The target is a bacterial DUF1905 domain-containing protein.

Target sequence: MHDFKAEIEIIGINPFVFLPQDILESLFKTAGKNKGKIPVRLLIGGQDFEQTLIKYSGYWRLYLNASMRKLARKEVGDVIALKIAFDPNERVVPFHPKLRKALAQNKEANVGFGKLSPSLQNEISKYLSYLKTEESIERNIDKAIKYLRGEGKFLGRSLPEKSAKS

Starting minibinder: SEEEERIKKLQKERDKLQDKIFELVQKAIEAKKEGNEELFRKYDKELEKALAEYFEFQEKHPEAFEEDGPEYVQYIMEHYSDFLNQ

The two are predicted to dock like this:
């Protein structure tokens, strides 16, 4: 892992650090690419974190969430010490707990969900995880259940089996 | 080339969608800090629509995300979640 210190800066509402150029280039070499997303593993205060290094508006930034900052007892304007390495492991998207409960209560929708690719299953869970009010979560769970029963679209998609057969 | 120009136009559309999400998150946070629950719920509903549009765009045009990864919105939403859970 590479060791470095950097000042925590902010872009919009997102605290982040820049990486030293030599570390960034080493991560590119290990990942075999210098665009898109680069999964990394961080060590902050002796604890491991998963993060994804991304480029936005011409700059590579390492975003630091609240848990990382609280553990380090550091905020924007402080210098933080951390270790970083490329993470070749596949990232696991958590199954949305309210989606899981709704599928358990609707057998037809659960069968429909099981027919989706793992990628689409993960995208549905990720979208639902971005919703922050009970009202918006419940509304979208209802829409997802209808979609999974073959009744309409969700996120611009129709159920693939229903599209292929009348 | 025509393909490069097409991708750049898609990247501009992607940026507009991401900027809209960012703006709505900021407005929702500001409304919550002010205790204006009605305004917060208005921005939350608008944010839901913007997120659905973004996910649809990402599915239709994955090539717009090859250079810049799609996780920028993930980090906006992570920050928002952290704020709401304080």
């Amino acid at each position: 892992m590479h060791d470095f210190k950097a000042e925590i800066e902010i872009i919009g509402i997102n605290p982040f650090v820049f990486l030293p150029q030599d570390i960034l280039e080493s991560l590119f070499k290990t990942a075999g690419k210098n665009k898109g997303k680069i999964p990394v593993r961080l060590l902050i205060g002796g604890q491991d974190f998963e993060q994804t290094l991304i480029k936005y508006s011409g700059y590579w930034r390492l975003y630091l969430n609240a848990s990382m900052r609280k553990l380090a007892r550091k905020e924007v304007g402080d210098v933080i010490a951390l270790k970083i390495a490329f993470d070749p492991n596949e990232r696991v998207v958590p199954f949305h707990p309210k989606l899981r409960k709704a599928l358990a209560q609707n057998k037809e929708a659960n069968v429909g969900f099981g027919k989706l690719s793992p990628s689409l299953q993960n995208e549905i869970s990720k979208y639902l995880s971005y919703l922050k009010t009970e009202e918006s979560i419940e509304r979208n769970i209802d829409k997802a259940i209808k979609y999974l029963r073959g009744e309409g679209k969700f996120l611009g998609r129709s159920l693939p089996e229903k599209s292929a057969k009348s | 080339s025509e393909e490069e120009e097409r991708i750049k136009k898609l990247q501009k559309e992607r940026d507009k969608l991401q900027d809209k999400i960012f703006e709505l998150v900021q407005k929702a946070i500001e409304a919550k800090k002010e205790g204006n629950e009605e305004l917060f719920r208005k921005y939350d509903k608008e944010l839901e629509k913007a997120l659905a549009e973004y996910f649809e765009f990402q599915e239709k045009h994955p090539e717009a995300f090859e250079e810049d990864g799609p996780e920028y919105v993930q980090y906006i939403m992570e920050h928002y979640s952290d704020f709401l859970n304080q």

Every structure and every effect on binding described here comes from computation, not from experiment.

## Step 1: E78F

In the starting design, which is the first reference, binder residue E78 hydrogen-bonds to the target's N65 and packs against it. With E78F, predicted affinity falls sharply, and no reliable pose emerges. Phenylalanine cannot replace the hydrogen bond, which probably matters at this polar site.

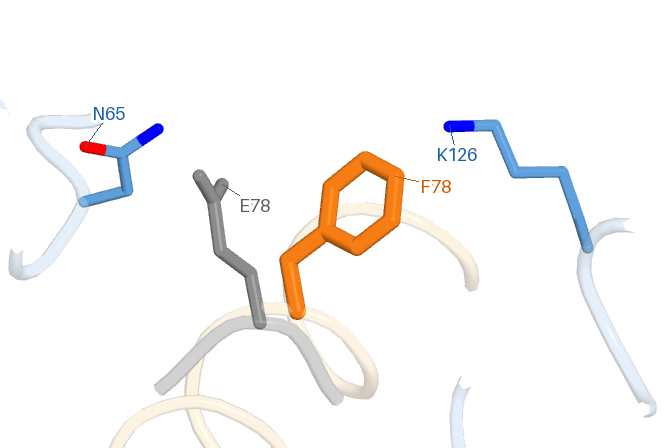
E78F near target residues N65 and K126, with the old side chain gray, the new one orange and the target's residues blue. Only one of the repeated predictions is pictured each time, with dashes for its possible hydrogen bonds; the discussion ignores those that don't recur across predictions.

## Step 2: D82K

D82, on the binder's third helix, rests against the target's A66 and hydrogen-bonds to its backbone. D82K is expected to hurt, and the binder's placement becomes uncertain. A short carboxylate can accept a bond from a backbone amide, a role that lysine cannot fill.

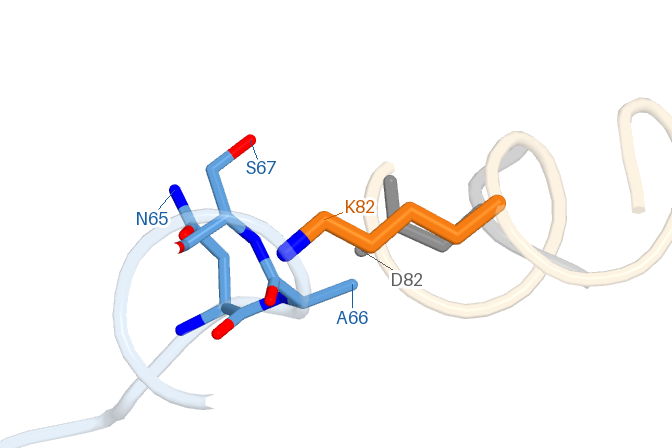
D82K overlaid on the reference pose, beside target residues N65, A66 and S67.

## Step 3: K45E

K45, on the binder's second helix, only grazes the target's R139. The modelled interaction gets stronger with K45E, and this variant becomes the reference. Glutamate is just as marginal a contact, so the gain may come from replacing charge repulsion with attraction at a distance.

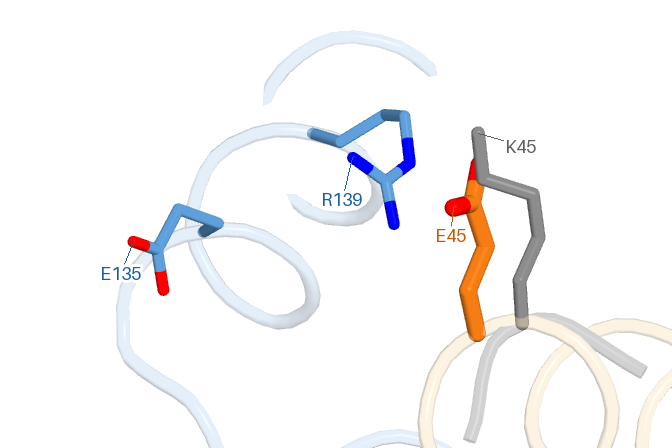
K45E with target residues E135 and R139.

## Step 4: F55R

The ring of F55, also on the second helix, lies against the target's E123, K126, Y127, Y130 and L155. The predicted effect of F55R is strongly negative, leaving no trustworthy pose. This patch, with its two tyrosines, likely suits a nonpolar ring better than a flexible, charged chain.

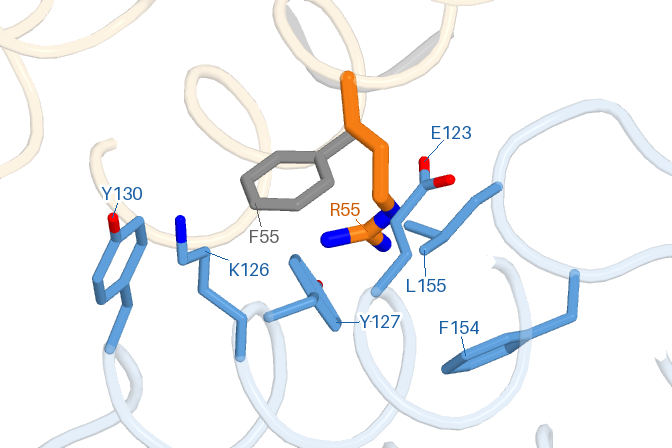
F55R overlaid on the reference pose, among target residues E123, K126, Y127, Y130, F154 and L155.

## Step 5: E48Q

The binder's E48 forms a salt bridge with the target's R139, hydrogen-bonds to N140 and packs against L131. The E48Q variant is predicted to bind more weakly. It docks differently, with Q48 merely brushing the target's Y56. Because glutamine preserves size but not charge, the salt bridge may help fix the original orientation.

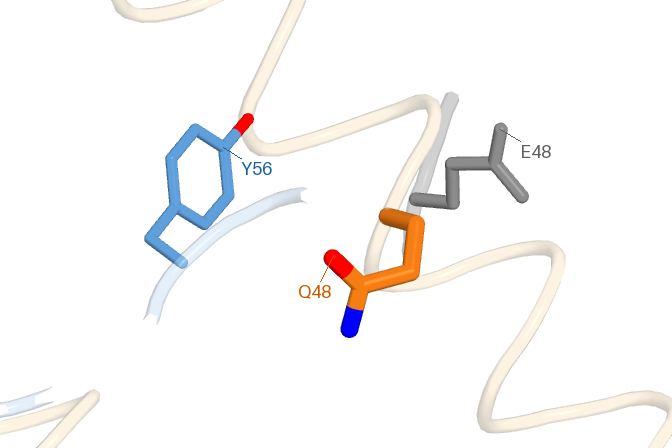
E48Q near target residue Y56, with the old binder overlaid on the variant's pose.

## Step 6: F22M

On the binder's first helix, F22 covers the target's loop residues G12 and I13. Predicted affinity rises with F22M, which joins K45E in the reference. Methionine keeps both contacts, while the binder's E48 and E56 gain packing against the target's S136 and L155, respectively. A more flexible hydrophobic chain may let the helices settle better.

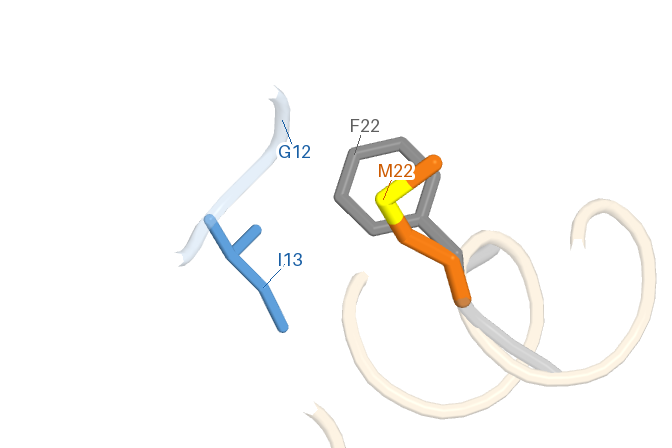
F22M beside target residues G12 and I13.

## Step 7: Q26F

One helical turn along, the binder's Q26 also touches the target's I13. Q26F makes the modelled interaction much weaker. The ring finds no lasting partner, and the pose shifts, costing the second helix contacts with the target's T133, L131 and Y127. A rigid ring may fit poorly here, despite the hydrophobic neighbor.

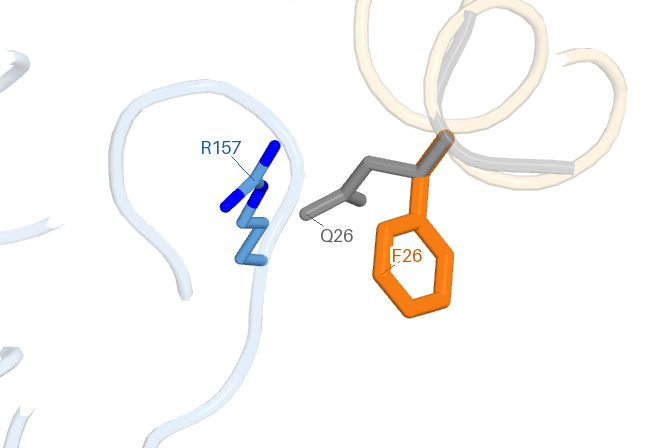
Q26F and target residue R157, with the old binder overlaid on the variant's pose.

## Step 8: V25M

The binder's V25 is another partner of the target's I13. V25M is expected to hurt badly, and the complex has no dependable pose. Both side chains are hydrophobic, so methionine's extra length or different shape is the likelier problem.

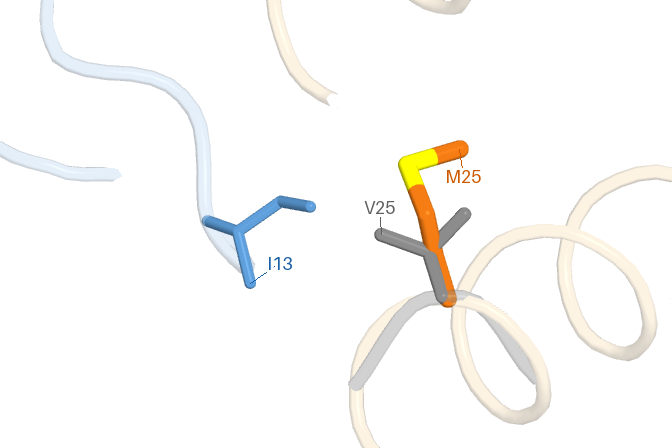
V25M overlaid on the reference pose, next to target residue I13.

## Step 9: E78K

This mutation puts lysine in place of the binder's E78, the hydrogen-bond partner of the target's N65. Predicted affinity drops steeply. K78 makes no consistent contact, and although a few contacts form elsewhere, the first helix loses others with the target's Y56, G12 and I13. Neither lysine nor phenylalanine can accept a hydrogen bond, suggesting that N65 favors an acceptor opposite it.

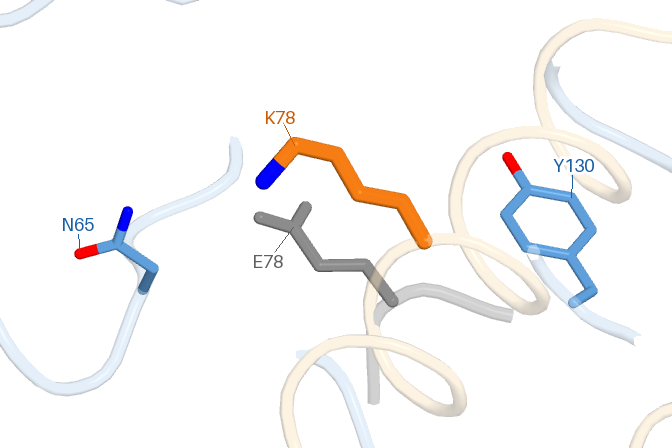
E78K with target residues N65 and Y130.

## Step 10: S81H

S81, on the binder's third helix, makes only glancing contact with the target's K132. S81H has a large negative predicted effect. Histidine reaches the target's Y130, and the binder's E48 gains a hydrogen bond to the target's S136, but the second helix loses contacts with T133 and Y127 on the target. The added bulk probably disturbs the neighboring fit.

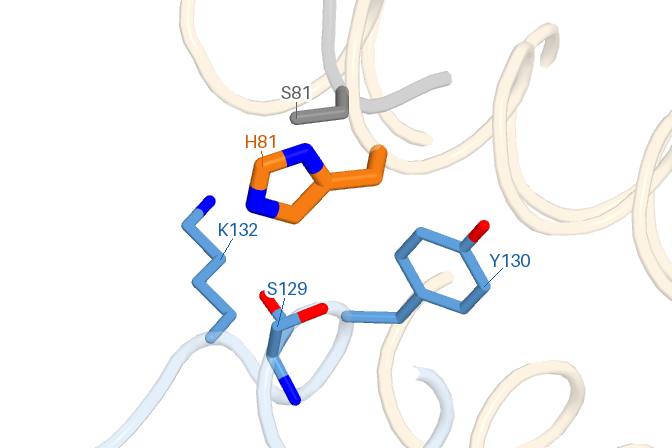
S81H among target residues S129, Y130 and K132.

## Step 11: E59R

Near the end of the binder's second helix, E59 packs against the target's R157 and forms a salt bridge with it. The E59R variant is predicted to bind more tightly and becomes the reference.

R59 still lies against R157, despite their like charges, but now forms a salt bridge with the target's E123 and a hydrogen bond to the backbone of L155. The binder's E48 gains a salt bridge to the target's K143, and its R41 meets the target's E135, while some packing against S136 and L155 disappears. The new polar bonds plausibly outweigh the repulsion and the lost pairing.

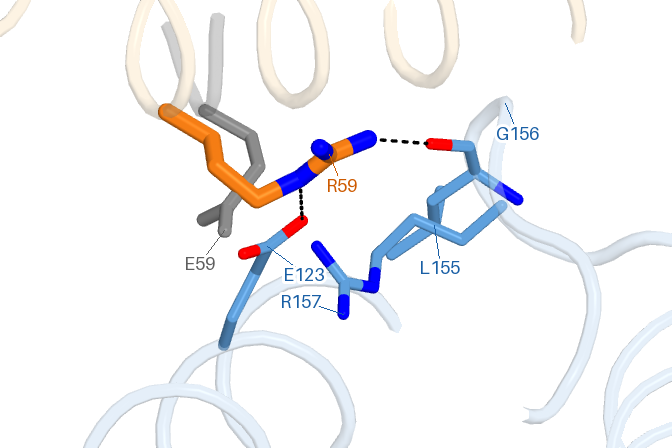
E59R with target residues E123, L155, G156 and R157.

## Step 12: L84T

Near the binder's C-terminus, L84 leans on the target's K132. With L84T, the modelled interaction becomes far weaker. Threonine hydrogen-bonds to the K132 backbone and also touches T133, yet contacts with the target's Y56, L131 and G58 vanish. The added bond apparently cannot compensate, perhaps because leucine's larger nonpolar surface steadies the arrangement.

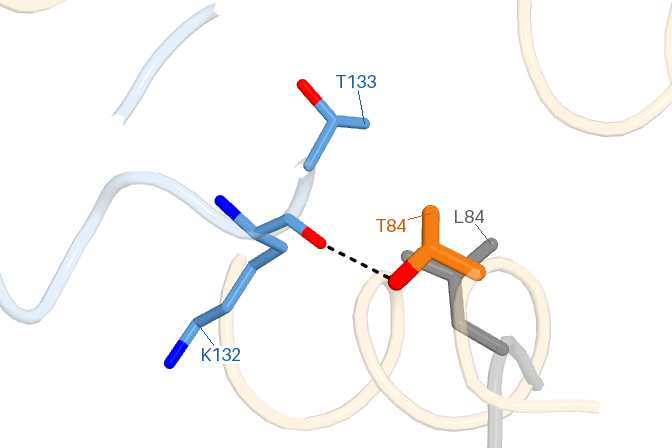
L84T beside target residues K132 and T133.

## Step 13: Y72N

Y72, early in the binder's third helix, packs against the target's Y56 and Y63. Y72N is expected to hurt severely. Asparagine still touches Y56 and hydrogen-bonds to Y63, but the binder's M22 and F40 lose their packing on the target. A small amide probably cannot supply the broad surface that these tyrosines favor.

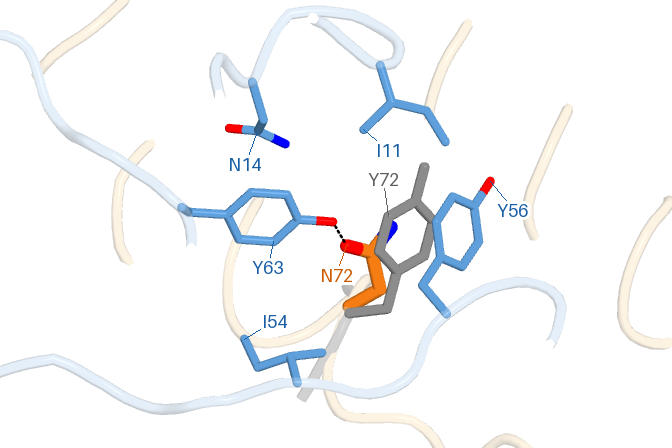
Y72N among target residues I11, N14, I54, Y56 and Y63.

## Step 14: F40T

F40, on the binder's second helix, sits against the target's T133. Predicted affinity falls with F40T. The binder adopts another pose, in which T40 has no persistent partner, suggesting that the ring helps anchor this edge of the interface.

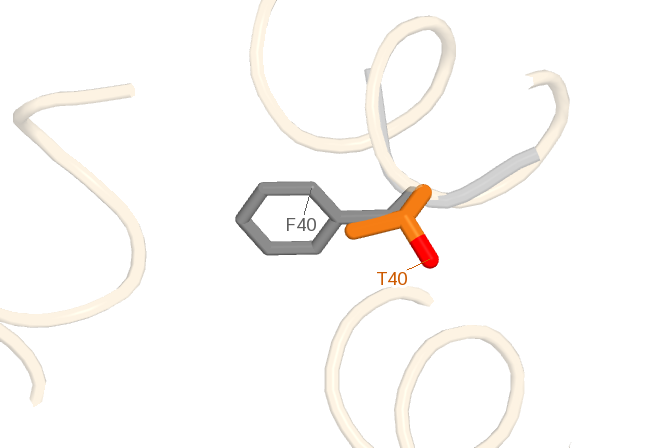
F40T with the old binder overlaid on the variant's pose and no target residue close enough to draw.

## Step 15: S81A

In the current reference, the binder's S81 packs against the target's K132. S81A leaves predicted binding essentially unchanged and is not carried forward. Alanine keeps the contact. Taken with S81H, this suggests that small size matters more here than the hydroxyl.

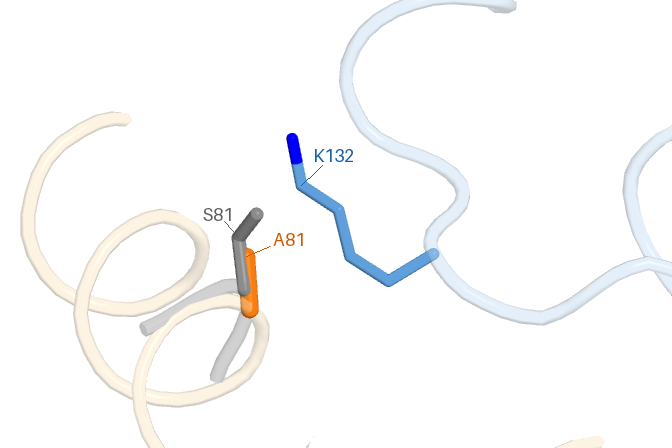
S81A next to target residue K132.

## Step 16: F55H

The binder's F55 now packs against the target's K126, Y127 and Y130. The F55H variant is predicted to bind much more weakly. Histidine hydrogen-bonds to the target's E123 and touches Y127 and L155, but no longer K126 or Y130, and the binder's E48, L51 and A52 also lose packing. As with arginine, a polar replacement seems a poor substitute for the hydrophobic ring.

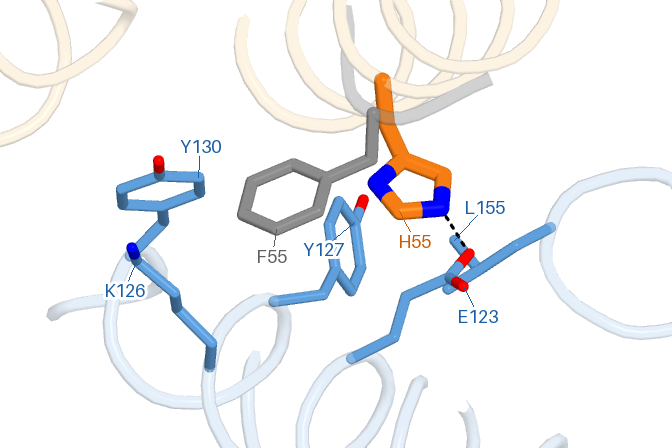
F55H among target residues E123, K126, Y127, Y130 and L155.

## What the predictions favor

The best design carries F22M/K45E/E59R and is predicted to bind much more tightly than the start, in a confidently modelled pose.

Final sequence: SEEEERIKKLQKERDKLQDKIMELVQKAIEAKKEGNEELFRKYDEELEKALAEYFEFQRKHPEAFEEDGPEYVQYIMEHYSDFLNQ

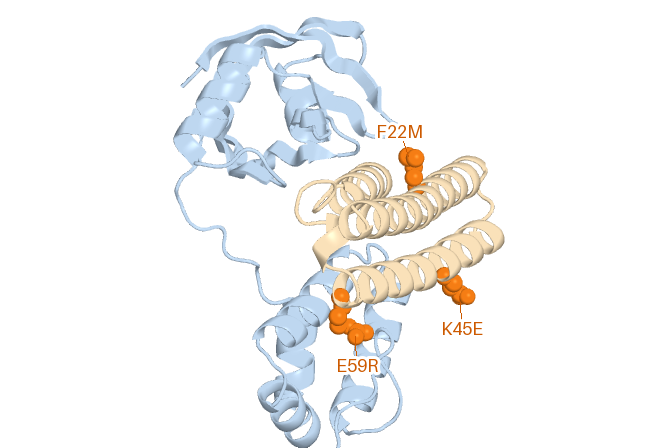
The final complex, with the target pale blue, the binder pale orange and the side chains that differ from the start as orange spheres.

The predictions favor aromatic rings at binder positions 55 and 72, facing the target's Y127/Y130 and Y56/Y63 pairs, and sizable nonpolar side chains at 40 and 84, against its T133 and K132. Around the target's I13, they prefer methionine at 22, with V25 and Q26 left alone. Binder position 81 is best kept small.

The favored polar residues are the binder's E48 and E45 near the target's R139, E78 opposite N65, D82 at the A66 backbone, and R59 reaching E123. The changes to avoid are removing those acids, adding bulk at 25, 26 or 81, and trading broad packing for a single hydrogen bond.